# Editing a minibinder against an HNH endonuclease

The target is an HNH endonuclease from Gammaproteobacteria.

Target sequence: MTNGQALAFSEDNSGVLHQGTGVQNFVFNRLDYLLWRNLLDGKSVGDITKEDLKEHFTSFQFAFRTSVEHYFPQTDPSGARKMKDVDRFGNLCLISPSSNSRLSNYSPQDKKKFYRENNRAESLKQAIMMNYPEWGPVGQGLKNIEKHESLMLEVLTDSKA

Starting binder sequence: MSERERDREKRKQARELMEAIIEDIEKRLRRARGSSDPSDRFFARWLEIGLRKLRRQLKKLRR

The two are predicted to dock like this:
Amino acid sequence: MTNGQALAFSEDNSGVLHQGTGVQNFVFNRLDYLLWRNLLDGKSVGDITKEDLKEHFTSFQFAFRTSVEHYFPQTDPSGARKMKDVDRFGNLCLISPSSNSRLSNYSPQDKKKFYRENNRAESLKQAIMMNYPEWGPVGQGLKNIEKHESLMLEVLTDSKA
Amino acid sequence: MSERERDREKRKQARELMEAIIEDIEKRLRRARGSSDPSDRFFARWLEIGLRKLRRQLKKLRR
């Protein structure tokens, strides 16, 4: 049985996911909805459960967002600069404009701290990214970005909903 | 397909997505409101807040 919605999305968006910040907002918002629904229904997202996300899931308030955030920032906090991989879909999520302005140069570690201290996650995609111990444009951090990207693509194309 | 037709199709996809999400949340809200479990009543309040925001966003998309 063919899922017309999943098919149309996959065919229309195969190249779109490589457009960095040009990826349309509804793609990110659809992804967050699918993640929310799966986790709420007791399904895992890969190996990740709602229990792994802790307060980020239980406090999550679904709404459409409009500002694209680089989880690993475009300017590396340590001074190293890796521009070619920071715009890939695996490193991006959607948050509020005010949060994006505040956090744009924060490292993944500093962003984890910010969202843990009395702030709720605005993106389930980012909450999942924060569950990885290493995140960056090289080495194991890049492998984690690639793994996350593949998992998010699977969620987008396997939704049947 | 023209650029105008592509823009209409993208807007239609966004609208249909919002409508589908709103329908799902409405179903979950009805189930939570029908429950005697206090945690489900708190969850229902949470869903109501999110649903109002989504309906406002959908209305802007339809203009």

All structures and outcomes here come from computer prediction rather than measurement, and real binding may differ.

## The helix and loop contacts

The first mutant changes binder phenylalanine 43 to tyrosine and leucine 47 to lysine, and it shows far poorer predicted binding. The original residues rest against the target's Leu40 and Trp36, respectively, but the mutant cannot be placed reliably. Adding polar groups to this greasy patch may be costly. The starting binder remains the best design so far.

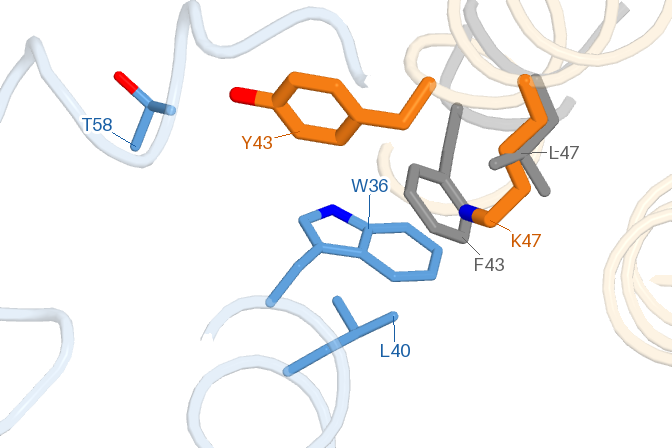
Phenylalanine 43 to tyrosine and leucine 47 to lysine, overlaid on the earlier pose near Trp36, Leu40 and Thr58, with old side chains gray, new ones orange and target residues blue. These views use one predicted model apiece and draw its polar contacts as dashes; the text goes by what most predictions agree on, which may be fewer bonds.

With aspartate 24 to alanine and glutamine 57 to leucine, we'd expect binding to be much weaker than the starting binder's. Binder Asp24 hydrogen-bonds to the target's Tyr33, and Gln57 to the backbone of target Phe64. Neither replacement side chain can make such bonds, which may be why no convincing pose emerges.

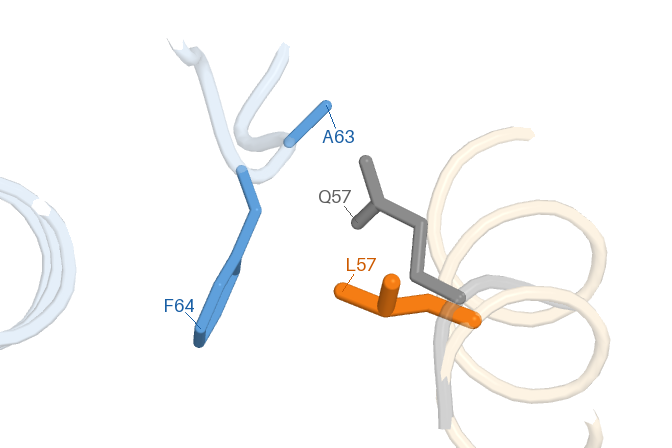
Glutamine 57 to leucine, overlaid on the earlier pose beside target Ala63 and Phe64.

Given tryptophan 46 to methionine and lysine 53 to arginine, predicted binding rises sharply. Binder Trp46 touched target Phe60 and hydrogen-bonded to its backbone, whereas the flexible Met46 settles against Trp36 and Phe57. Lys53 lay against target Ala63; Arg53 hydrogen-bonds to Gln61, though it remains near the like-charged Arg65. Binder Asp24 also gains a salt bridge to target Arg37. Either edit could be responsible, and both carry forward in the new best design so far.

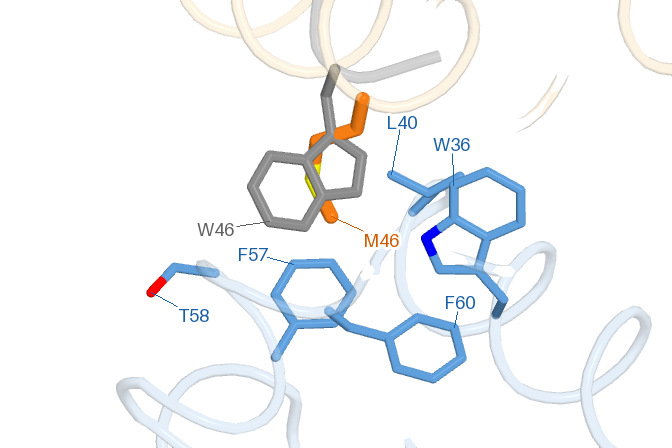
Tryptophan 46 to methionine near target Trp36, Phe57 and Phe60, with the old binder overlaid on the new pose.

## The first helix's binding face

Consider glutamate 9 to leucine with alanine 20 to glutamate. The pair is predicted to hurt binding. Binder position 9 makes no lasting contact either way, while position 20 trades packing against target Asn3 for a salt bridge to Arg30. Meanwhile, binder Met46 loses target Trp36 and Phe57, and Phe43 also loses Phe57. A new salt bridge does not guarantee a better design.

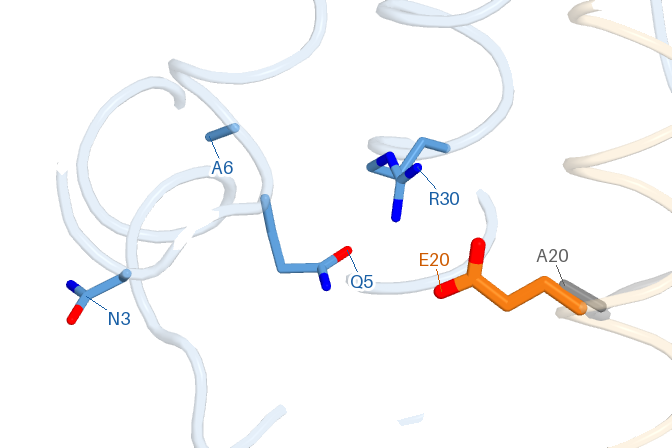
Alanine 20 to glutamate near target Asn3, Ala6 and Arg30.

According to the prediction, the mutant with leucine 17 to alanine and glutamine 57 to glutamate binds far worse than the best design so far. Its position on the target becomes uncertain. Binder Leu17 nestles among the target's Phe26, Arg30 and Phe64, a space alanine probably cannot fill. Glutamate also lacks the amide donor with which Gln57 may bond to the target's backbone.

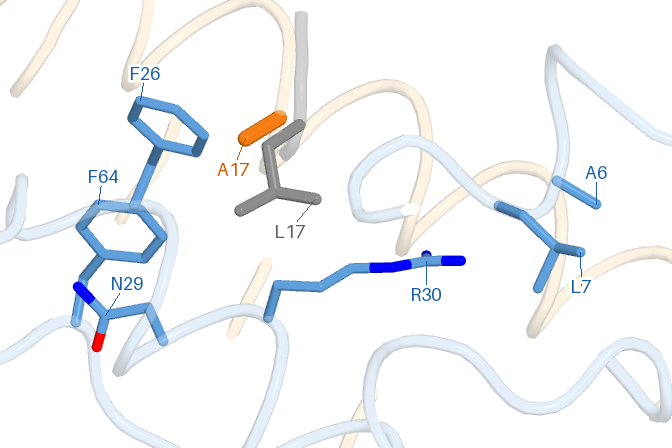
Leucine 17 to alanine near target Phe26, Arg30 and Phe64.

Changing leucine 17 to arginine and glutamate 23 to leucine seems to diminish predicted affinity greatly. No dependable pose results. Binder Glu23 only grazes target Asn3, so suspicion falls on Arg17, which would bring a positive charge between two target phenylalanines and next to Arg30.

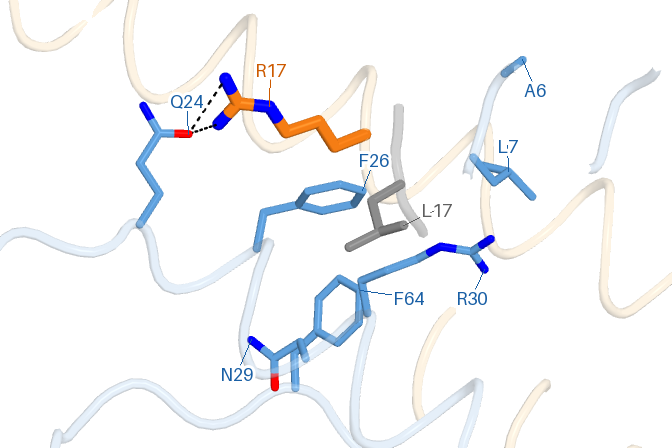
Leucine 17 to arginine near target Phe26, Arg30 and Phe64.

The mutant with leucine 17 to valine and aspartate 24 to phenylalanine shows much poorer modelled binding. It too lacks a credible pose. Valine is hydrophobic but shorter than leucine, and phenylalanine cannot reproduce binder Asp24's bonds to target Tyr33 and Arg37. Either loss might be enough.

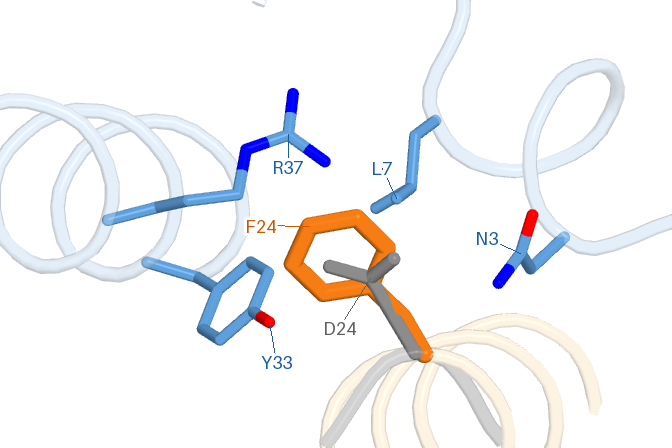
Aspartate 24 to phenylalanine, overlaid on the earlier pose near target Tyr33 and Arg37.

## Around the target's Trp36, Leu40 and Asp41

For glutamate 23 to asparagine with leucine 47 to tyrosine, we'd expect far weaker binding than for the best design so far. The contacts do not explain this. Binder position 23 still just brushes target Asn3, Tyr47 keeps leucine's contacts with Trp36 and Leu40, and Met46 even gains Leu40.

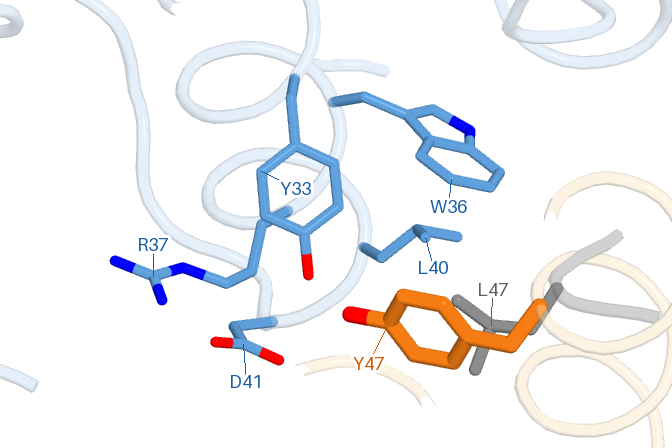
Leucine 47 to tyrosine near target Trp36 and Leu40.

Given alanine 14 to valine and methionine 46 to leucine, predicted binding stays about level. Binder Val14 sits more fully against target Phe64 than alanine does, while Leu46 meets Thr58 in place of Trp36 and Phe57. Binder Glu23 also picks up a hydrogen bond to target Asn3. With no net gain, neither edit is kept.

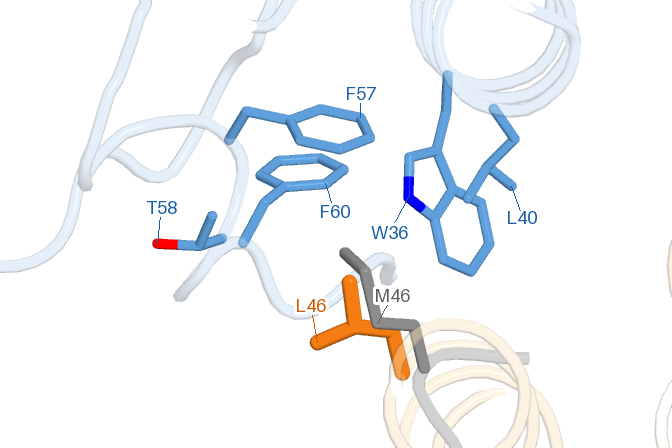
Methionine 46 to leucine near target Trp36, Phe57 and Thr58.

Let's turn to leucine 47 to alanine with leucine 54 to alanine. Together they are predicted to hurt binding badly. Binder position 47 goes from covering target Trp36 and Leu40 to skimming Trp36, and position 54 loses both Phe62 and Phe64. Nearby packing by binder Ile21 and Phe43 also thins. Methyl groups seem too small to cover these hydrophobic surfaces.

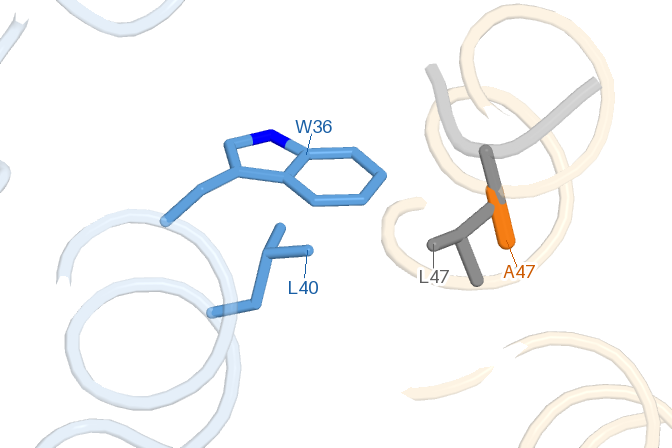
Leucine 47 to alanine beside target Trp36 and Leu40.

By the prediction, the mutant with arginine 28 to glutamate and leucine 54 to valine binds far worse than the best design so far. Binder Arg28 forms a salt bridge with target Asp41, which glutamate would repel, and valine has less reach toward Phe62 and Phe64. The binder adopts a different pose, where Glu28 and Val54 only glance off target Gln24 and Arg30, respectively.

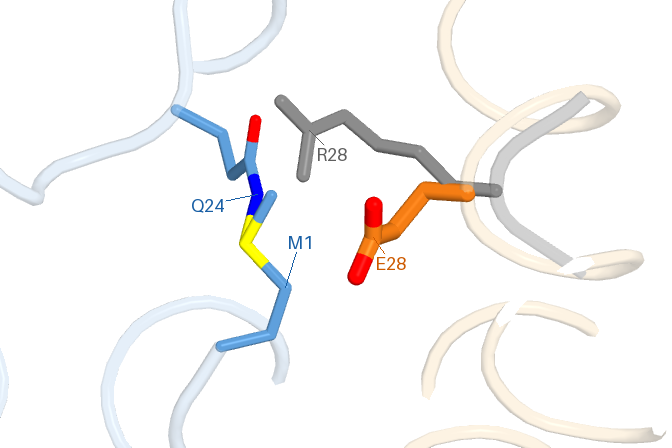
Arginine 28 to glutamate near target Met1 and Gln24, with the old binder overlaid on the new pose.

Changing aspartate 24 to leucine and glutamine 57 to leucine appears to cut predicted affinity severely. The mutant finds no clear placement. Leucine roughly matches the size of both binder residues but cannot bond to target Tyr33, Arg37 or the Phe64 backbone, suggesting that bulk cannot replace polar pairing.

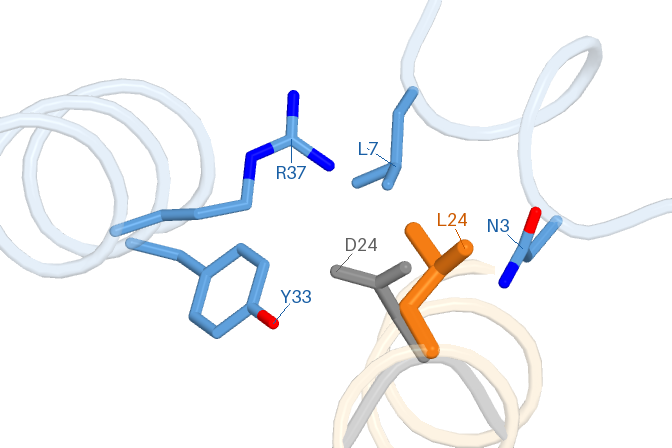
Aspartate 24 to leucine, overlaid on the earlier pose near target Tyr33 and Arg37.

The mutant with glutamate 9 to leucine and phenylalanine 43 to lysine shows better predicted binding. Binder Phe43 lay against target Leu40, Lys50 and Phe57. Lysine keeps the Leu40 contact, presumably through its hydrocarbon stem, and adds a salt bridge to Asp41. Binder Phe42 now meets target Phe57, and Met46 shifts from Trp36 and Phe57 to Leu40. Leu9 still has no steady contact, so Lys43 is the likelier cause, though it is not tested alone. Both edits carry forward in the new best design so far.

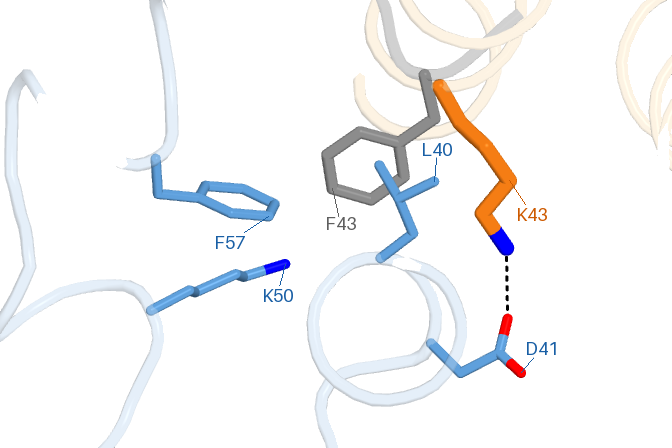
Phenylalanine 43 to lysine near target Leu40, Asp41, Lys50 and Phe57.

## The target's Tyr33 and its surroundings

With aspartate 24 to tryptophan and leucine 47 to tryptophan, we'd expect binding to fall far below that of the best design so far. No trustworthy pose is found. Binder position 24 again gives up the acid that pairs with target Tyr33 and Arg37, and the two large rings may crowd the interface there and at Trp36 and Leu40.

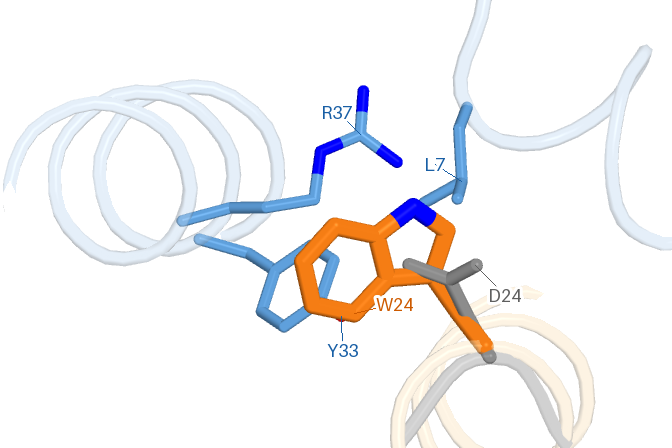
Aspartate 24 to tryptophan, overlaid on the earlier pose near target Leu7, Tyr33 and Arg37.

Given alanine 14 to leucine and alanine 20 to glutamate, computed binding holds roughly steady. Binder Leu14 reaches target Phe26 and Phe64, where alanine only skimmed Phe64. Glu20 exchanges packing on target Asn3 for faint contact with Asn3, Ala6 and Leu7. As with valine, extra bulk at position 14 brings no evident gain, and the pair is set aside.

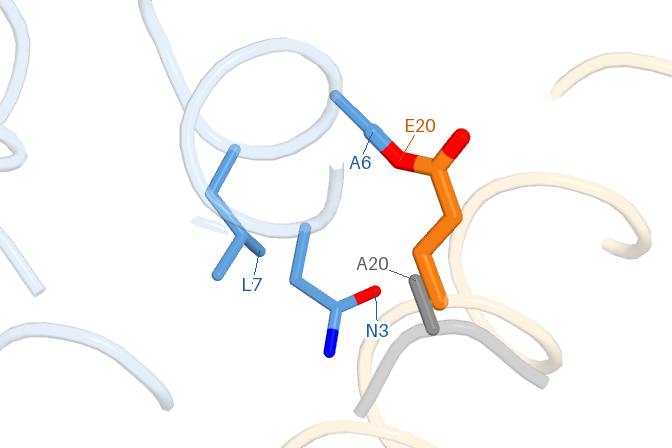
Alanine 20 to glutamate near target Asn3, Ala6 and Leu7.

Take glutamate 19 to arginine with aspartate 24 to glutamate. The pair makes little difference to predicted binding and is not kept. Binder position 19 loses only a glancing contact with target Asn3. Glu24 no longer touches target Leu7 but preserves the Tyr33 hydrogen bond and Arg37 salt bridge. Beside the nonpolar replacements, this suggests that the acidic group matters more than its exact reach.

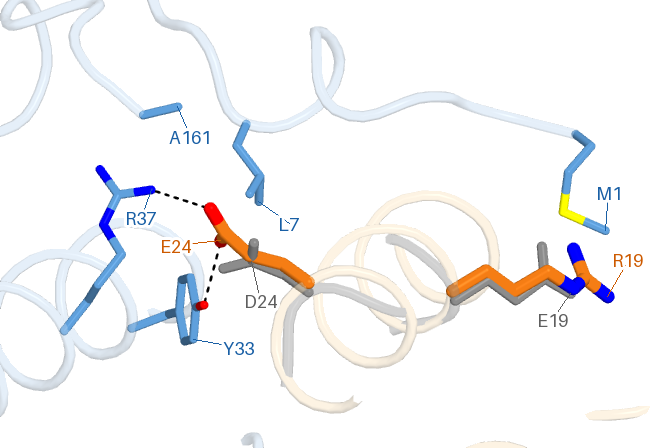
Aspartate 24 to glutamate and glutamate 19 to arginine, with target Leu7, Tyr33 and Arg37.

According to the prediction, the mutant with alanine 20 to glutamate and leucine 47 to tyrosine binds about as well as the best design so far, and it is not adopted. Binder Glu20 leaves target Asn3 and lightly touches Ala6 and Leu7, while Tyr47 retains Trp36 and Leu40. Tyrosine can therefore fit here. Its earlier poor showing may reflect the accompanying Asn23, or the Phe43 that Lys43 has since replaced.

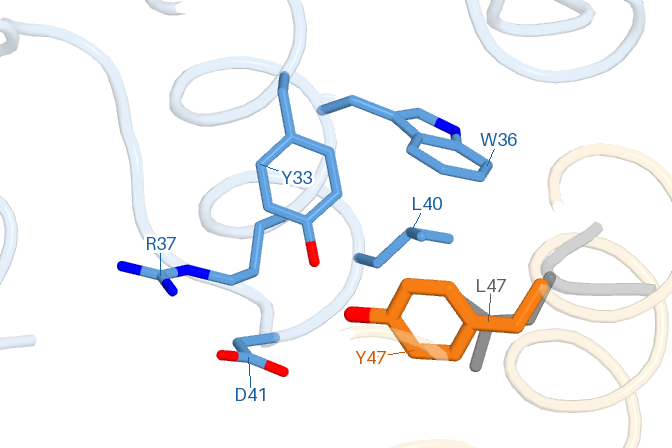
Leucine 47 to tyrosine near target Tyr33, Trp36 and Leu40.

## The complex as a whole

The best design overall carries glutamate 9 to leucine, phenylalanine 43 to lysine, tryptophan 46 to methionine and lysine 53 to arginine. It is predicted to bind far better than the starting binder, with a confidently modelled interface.

Final binder sequence: MSERERDRLKRKQARELMEAIIEDIEKRLRRARGSSDPSDRFKARMLEIGLRRLRRQLKKLRR

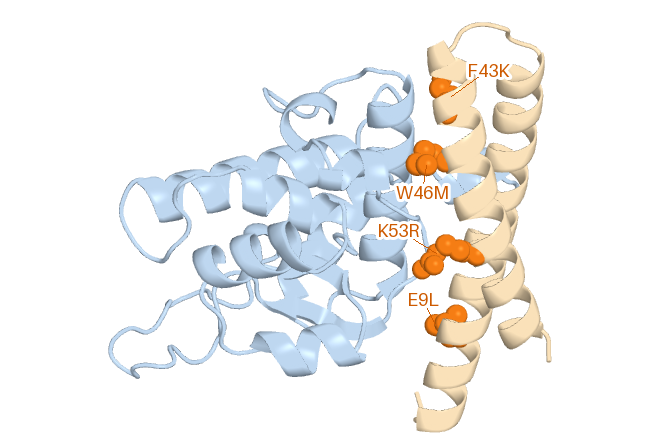
The final complex, with the target pale blue, the binder pale orange and side chains that differ from the start as orange spheres.

## What the target wants from a binder

The predictions favor substantial hydrophobic side chains against the target's aromatic surfaces: binder Leu17 at Phe26 and Phe64, Ile21 at Tyr33, Phe62 and Phe64, Leu54 at Phe62 and Phe64, and Leu47 at Trp36 and Leu40. Position 46 accepts methionine or leucine, and position 47 can sometimes take tyrosine.

Around this core, they favor matched polar partners. Binder position 24 suits aspartate or glutamate, facing target Tyr33 and Arg37. Arg28 and Lys43 pair with target Asp41, Arg53 bonds to Gln61, and Gln57 bonds to the Phe64 backbone.

Because every mutant combines two edits, individual effects remain inferences. Still, the predictions argue against shrinking the core leucines, putting a charge at binder position 17 or 47, making position 24 or 57 nonpolar, and reversing the charge at 28. Larger side chains at 14 and 20 offer no predicted gain.